Minibinder substitutions against a heme-degrading domain-containing protein

The target is a heme-degrading domain-containing protein from Actinomycetes.

Target sequence: MSDEDLPDFDRFDHDDAWRVGSALVEHCRAERLPVVIDITLGEQRVFHAALPGATADNDVWAERKAAVVRRFDRSSAAVAEHYGVDDRPEFYEVFALPRARFAVGEGAVPIRVRGAQVGVLAISGLETGGDHDLAVLGLRLPHGAGTDRA

Starting binder: SREETRESFLELFREIFDIYEAAGGNLSYENIVQIIHRRGYDEVLELFAEEFLESGRDALLEKIERYFR

All structures and outcomes here are computed predictions, with nothing measured in a lab.

1. What consequence does Arg38→Gly in the binder have for binding? Prediction: Binding becomes stronger. Arg38, in helix 2, forms a salt bridge with target Asp73 but lies near the positive target Arg112. Glycine gives up both attraction and repulsion, so the contacts alone do not explain the gain. This variant becomes the current lead.

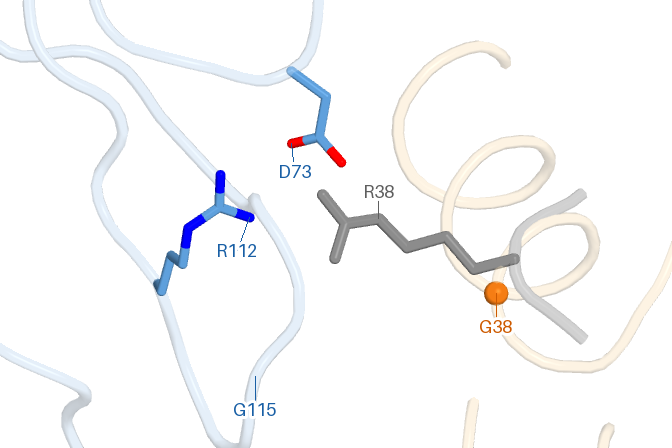
Arg38→Gly beside target Asp73, Arg112 and Gly115, with the old side chain gray, the new one orange and target residues blue. In every panel, a dashed line is a polar contact in that particular model; the discussion ignores those that don't recur across predictions.

2. If Asn26→Thr/Gly38→Lys were made, would the binder be stronger or weaker? Prediction: Much weaker. In the current lead, loop residue Asn26 rests against target Leu41 and hydrogen-bonds to target Gln44, while Gly38 makes no lasting contact. The variant cannot be placed reliably on the target, leaving the cause unclear, and is dropped.

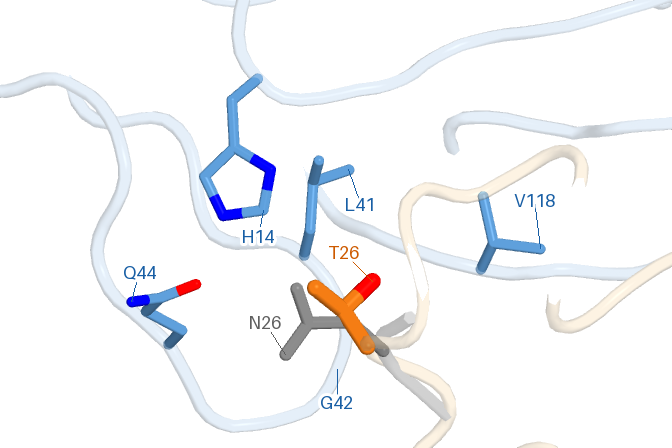
Asn26→Thr near target Leu41 and Gln44.

3. What does Asn26→Thr/Glu43→Pro do to affinity? Prediction: Raises it. Thr26 keeps the contact with target Leu41 but loses the hydrogen bond, and binder position 43, in helix 3, has no steady contact before or after. Elsewhere, binder Arg39 gains a hydrogen bond to the backbone of target Arg114, which may contribute. Neither substitution can be credited alone, and both carry forward.

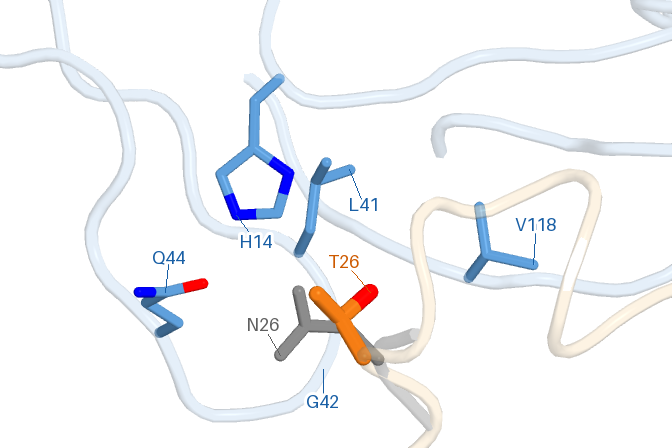
Asn26→Thr with target Leu41, Gly42 and Gln44.

4. Does Leu27→Ala strengthen or weaken the complex? Prediction: Weakens it greatly. Leu27, in the binder's loop, lies against target Val118, and with alanine no dependable binding arrangement emerges. A methyl group is probably too short to cover this hydrophobic spot. Leu27 stays.

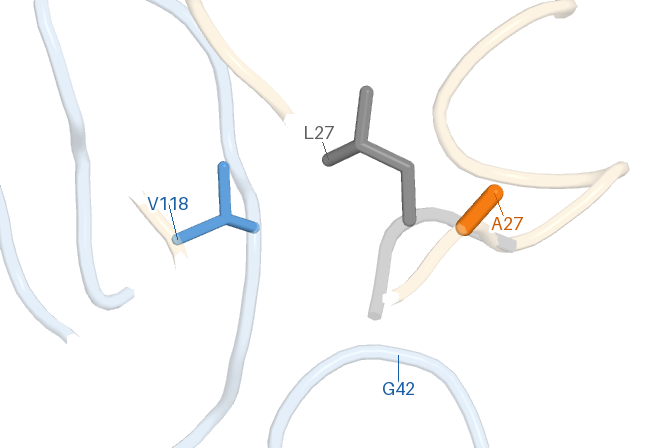
Leu27→Ala near target Gly42 and Val118.

5. How does Ile19→Glu/Thr26→Lys affect binding? Prediction: Binding becomes far weaker. Ile19, in helix 1, sits against target Arg114 and Ala116, and Thr26 against target Leu41. Both substitutions bring charge to largely nonpolar contacts, a plausible cost, although the variant's placement is too uncertain to confirm it. The current lead stands.

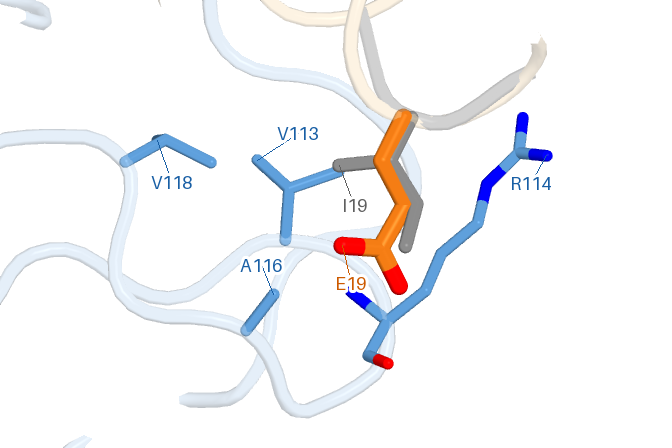
Ile19→Glu overlaid on the earlier pose, near target Arg114 and Ala116.

6. Would Asp18→Asn/Ile19→Val give a stronger or weaker binder? Prediction: Weaker. Binder position 18 only grazes target Arg114 with either residue. Valine, one carbon smaller than isoleucine, trades firm packing for glancing contacts with target Val113, Arg114, Ala116 and Val118. The looser fit is the likelier cause, though it is not tested alone. Neither substitution is kept.

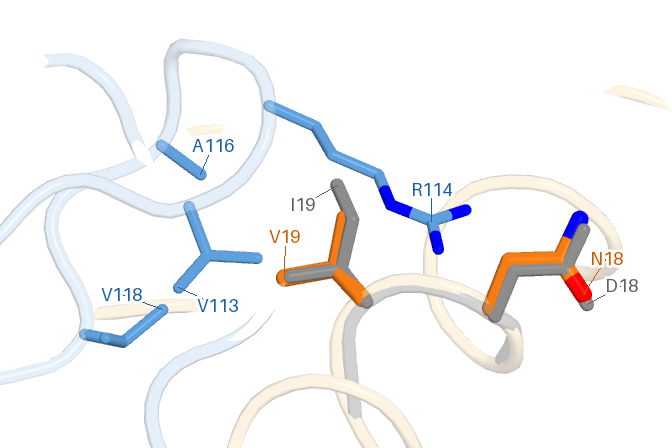
Asp18→Asn/Ile19→Val near target Val113, Arg114, Ala116 and Val118.

7. What does Gln34→Asp do to affinity? Prediction: Reduces it sharply. Gln34, in helix 2, hydrogen-bonds to target Gln117 and the backbone of target Arg70 while leaning on target Asp73. The shorter aspartate loses both bonds and sets a negative charge against that of Asp73, which together probably explain the drop. Gln34 stays.

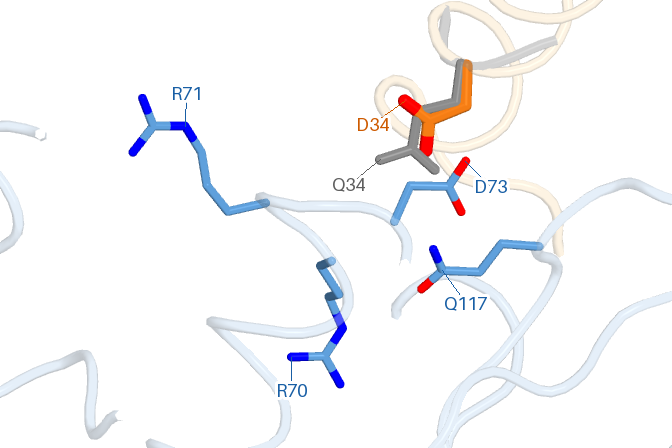
Gln34→Asp among target Arg70, Asp73 and Gln117.

8. Does Ala22→Leu/Glu30→Gln strengthen or weaken the complex? Prediction: Strengthens it. Like alanine, Leu22 in helix 1 touches target Arg11 and shares a backbone hydrogen bond with target Phe12, but it also reaches target Val113 and Arg114. In helix 2, Gln30 brushes target Arg70 and Arg71, where glutamate had no steady contact. Binder Asp18 also gains a salt bridge to target Arg114. Fuller packing plausibly helps, but the credit belongs to the pair, and both join the current lead.

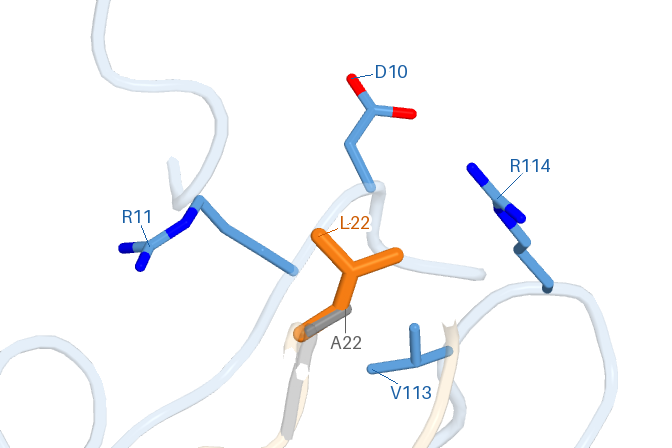
Ala22→Leu near target Arg11, Val113 and Arg114.

9. What consequence does Glu15→Ser/Leu22→Ile have for binding? Prediction: Binding becomes far weaker. In the current lead, Glu15 of helix 1 only skims target Arg114, whereas Leu22 is well packed. Isoleucine branches closer to the backbone and may fit that space poorly, but without a reliable model of the complex, either substitution could be responsible. Both are discarded.

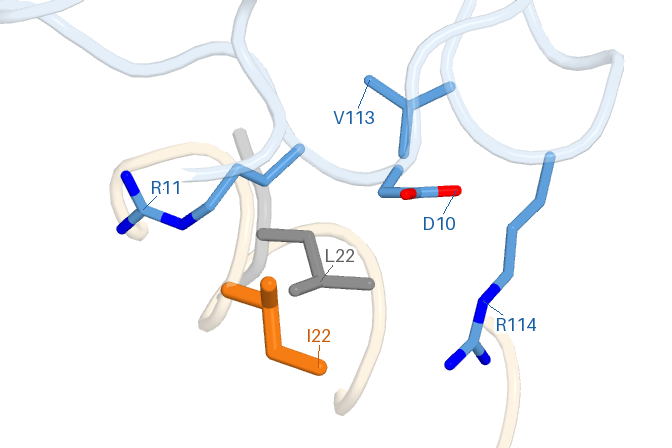
Leu22→Ile overlaid on the earlier pose, near target Arg11, Val113 and Arg114.

10. If Asp18→Glu/Leu22→Ala were made, would you call the binder stronger or weaker? Prediction: Weaker. Glu18 preserves the salt bridge to target Arg114. Ala22 keeps its contacts with target Arg11 and Phe12 but no longer reaches Val113 or Arg114. Read with round 8, this suggests that leucine's reach matters. The current lead is unchanged.

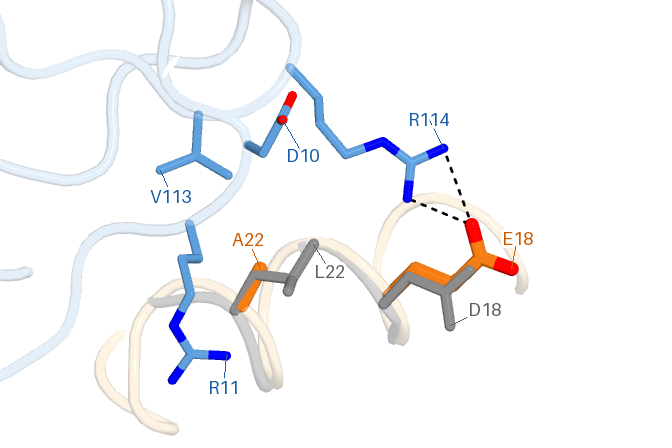
Asp18→Glu/Leu22→Ala near target Arg11, Val113 and Arg114.

11. What does Ile19→Trp/Asn31→Leu do to affinity? Prediction: Reduces it greatly. Asn31, in helix 2, hydrogen-bonds to the backbone of target Gln117 and lies against target Val118. Leucine's side chain cannot make that bond, and tryptophan may be too bulky for Ile19's place. Both reasons are inferences, since the variant finds no convincing position on the target. It is set aside.

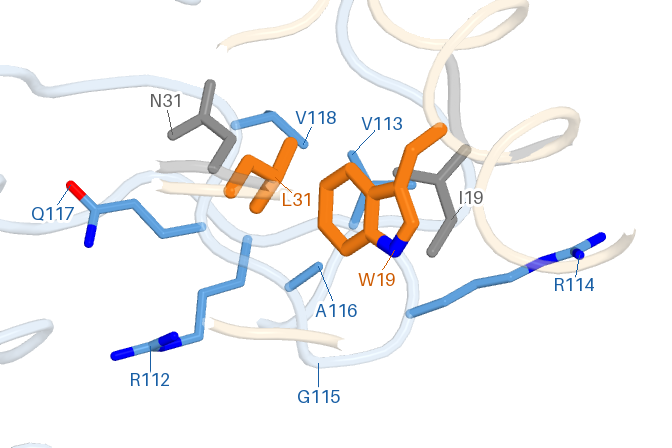
Ile19→Trp/Asn31→Leu overlaid on the earlier pose, along target Arg112 to Val118.

12. Does Ile19→Val/Asn31→Met strengthen or weaken the complex? Prediction: Weakens it greatly. Val19 again makes only light contacts. Met31 meets target Gly42, Gln117 and Val118 but lacks asparagine's hydrogen bond to the target backbone. The added packing apparently cannot offset these losses, and neither substitution is kept.

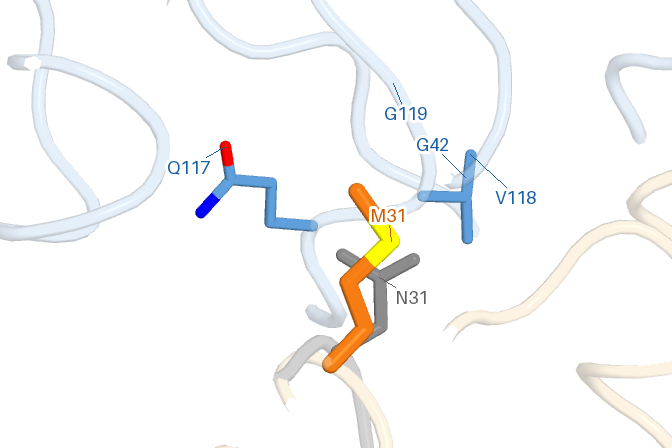
Asn31→Met near target Gly42, Gln117 and Val118.

13. How does Ile35→Met/Arg39→Glu affect binding? Prediction: Binding becomes far weaker. In helix 2, Ile35 rests on target Ala116 and Arg39 hydrogen-bonds to the backbone of target Arg114. Neither replacement holds a steady contact, and the binder shifts on the target. Losing both footholds may cause the shift, but their shares cannot be separated. The current lead stands.

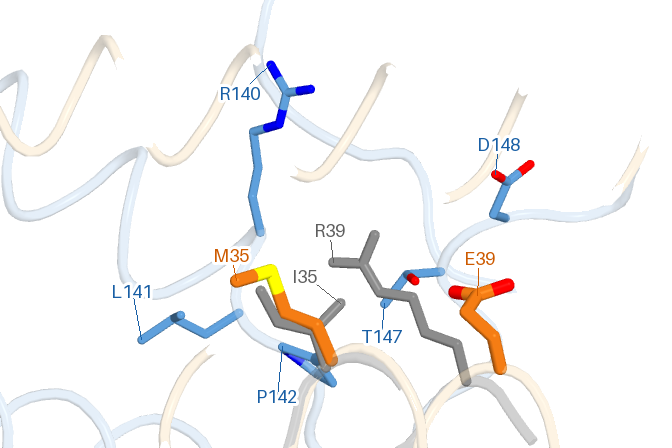
Ile35→Met/Arg39→Glu with the old binder overlaid on the new pose, near target Arg140, Leu141 and Pro142.

14. Would Glu21→Asp/Gly38→Lys give a stronger or weaker binder? Prediction: Stronger. Binder position 21, in helix 1, has no lasting contact either way. Unlike glycine, Lys38 forms a salt bridge with target Asp73 and a hydrogen bond to the backbone of target Gly115, which may outweigh its closeness to target Arg112. The original arginine lacked that hydrogen bond. Yet lysine was also part of the large loss in round 2, so any benefit seems to depend on the rest of the binder. Both substitutions carry forward.

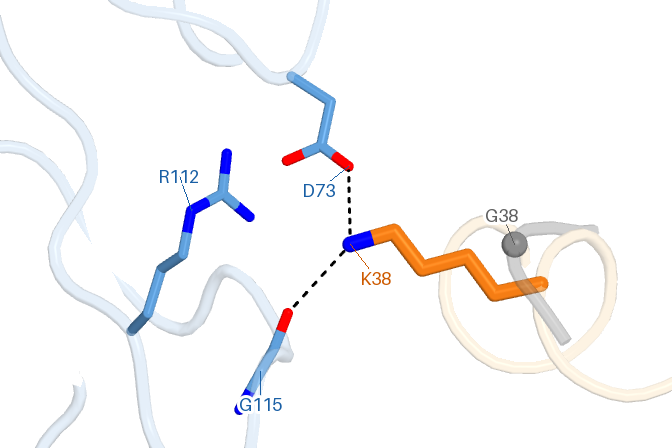
Gly38→Lys near target Asp73, Arg112 and Gly115.

15. What does Ile35→Glu/Lys38→Asp do to affinity? Prediction: Reduces it sharply. No trustworthy complex emerges. Judging from the current lead, Glu35 would put a charge against the nonpolar target Ala116, and Asp38 would turn the salt bridge with target Asp73 into a repulsion. Both are dropped.

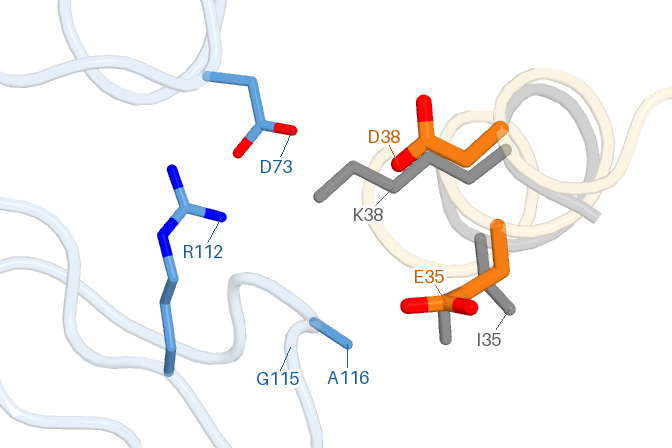
Ile35→Glu/Lys38→Asp overlaid on the earlier pose, near target Asp73, Arg112 and Ala116.

16. Does Ile19→Arg/Arg39→Tyr strengthen or weaken the complex? Prediction: Weakens it greatly. In the current lead, Arg39 now only grazes target Arg114, while Ile19 still fits against target Arg114 and Ala116. A long, positive side chain at position 19 probably suits neither neighbor, although the variant's placement is uncertain and tyrosine may share the blame. Neither is kept.

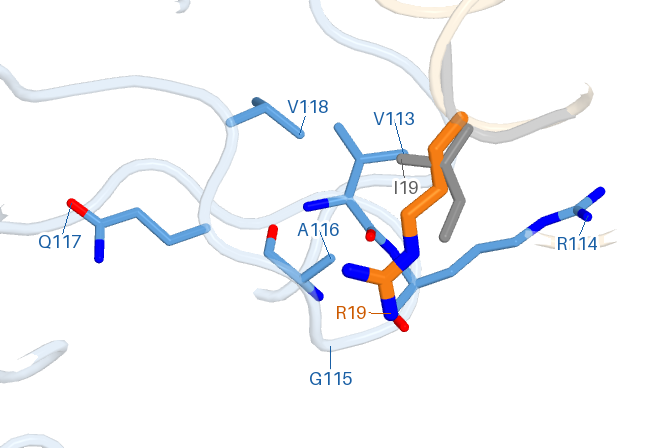
Ile19→Arg overlaid on the earlier pose, along target Val113 to Val118.

The best design overall comes from round 14 and is predicted to bind far better than the start, with a confidently modelled interface. It carries Glu21→Asp/Ala22→Leu/Asn26→Thr/Glu30→Gln/Arg38→Lys/Glu43→Pro.

Final binder: SREETRESFLELFREIFDIYDLAGGTLSYQNIVQIIHKRGYDPVLELFAEEFLESGRDALLEKIERYFR

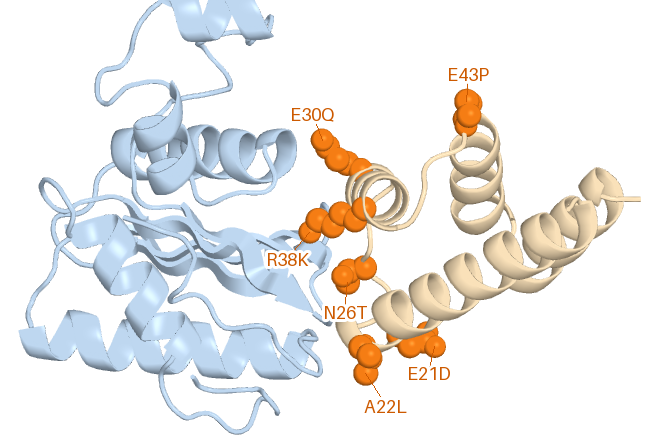
The final complex, with the target pale blue, the binder pale orange and side chains that differ from the start as orange spheres.

The predictions favor a binder that covers the target's Val113 to Val118 stretch with well-fitted hydrophobic side chains: isoleucine at binder positions 19 and 35, and leucine at 22 and 27. Beside these, they favor neutral amides, with Asn31 bonding to the backbone of target Gln117, and Gln34 to target Arg70 and Gln117. The evidence is cleanest for Leu27 and Gln34, each substituted alone.

Around this core, the final model pairs binder Glu15 and Asp18 with target Arg114, and binder Lys38 with target Asp73, though lysine's value depends on context. Binder Thr26 covers target Leu41, and binder Gln30 bonds to the backbone of target Arg70.

The predictions disfavor variants that shrink, enlarge or charge binder position 19, shorten 22 or 27, put isoleucine at 22, or replace Ile35. They also disfavor trading Asn31 for a nonpolar residue and placing an acid beside target Asp73.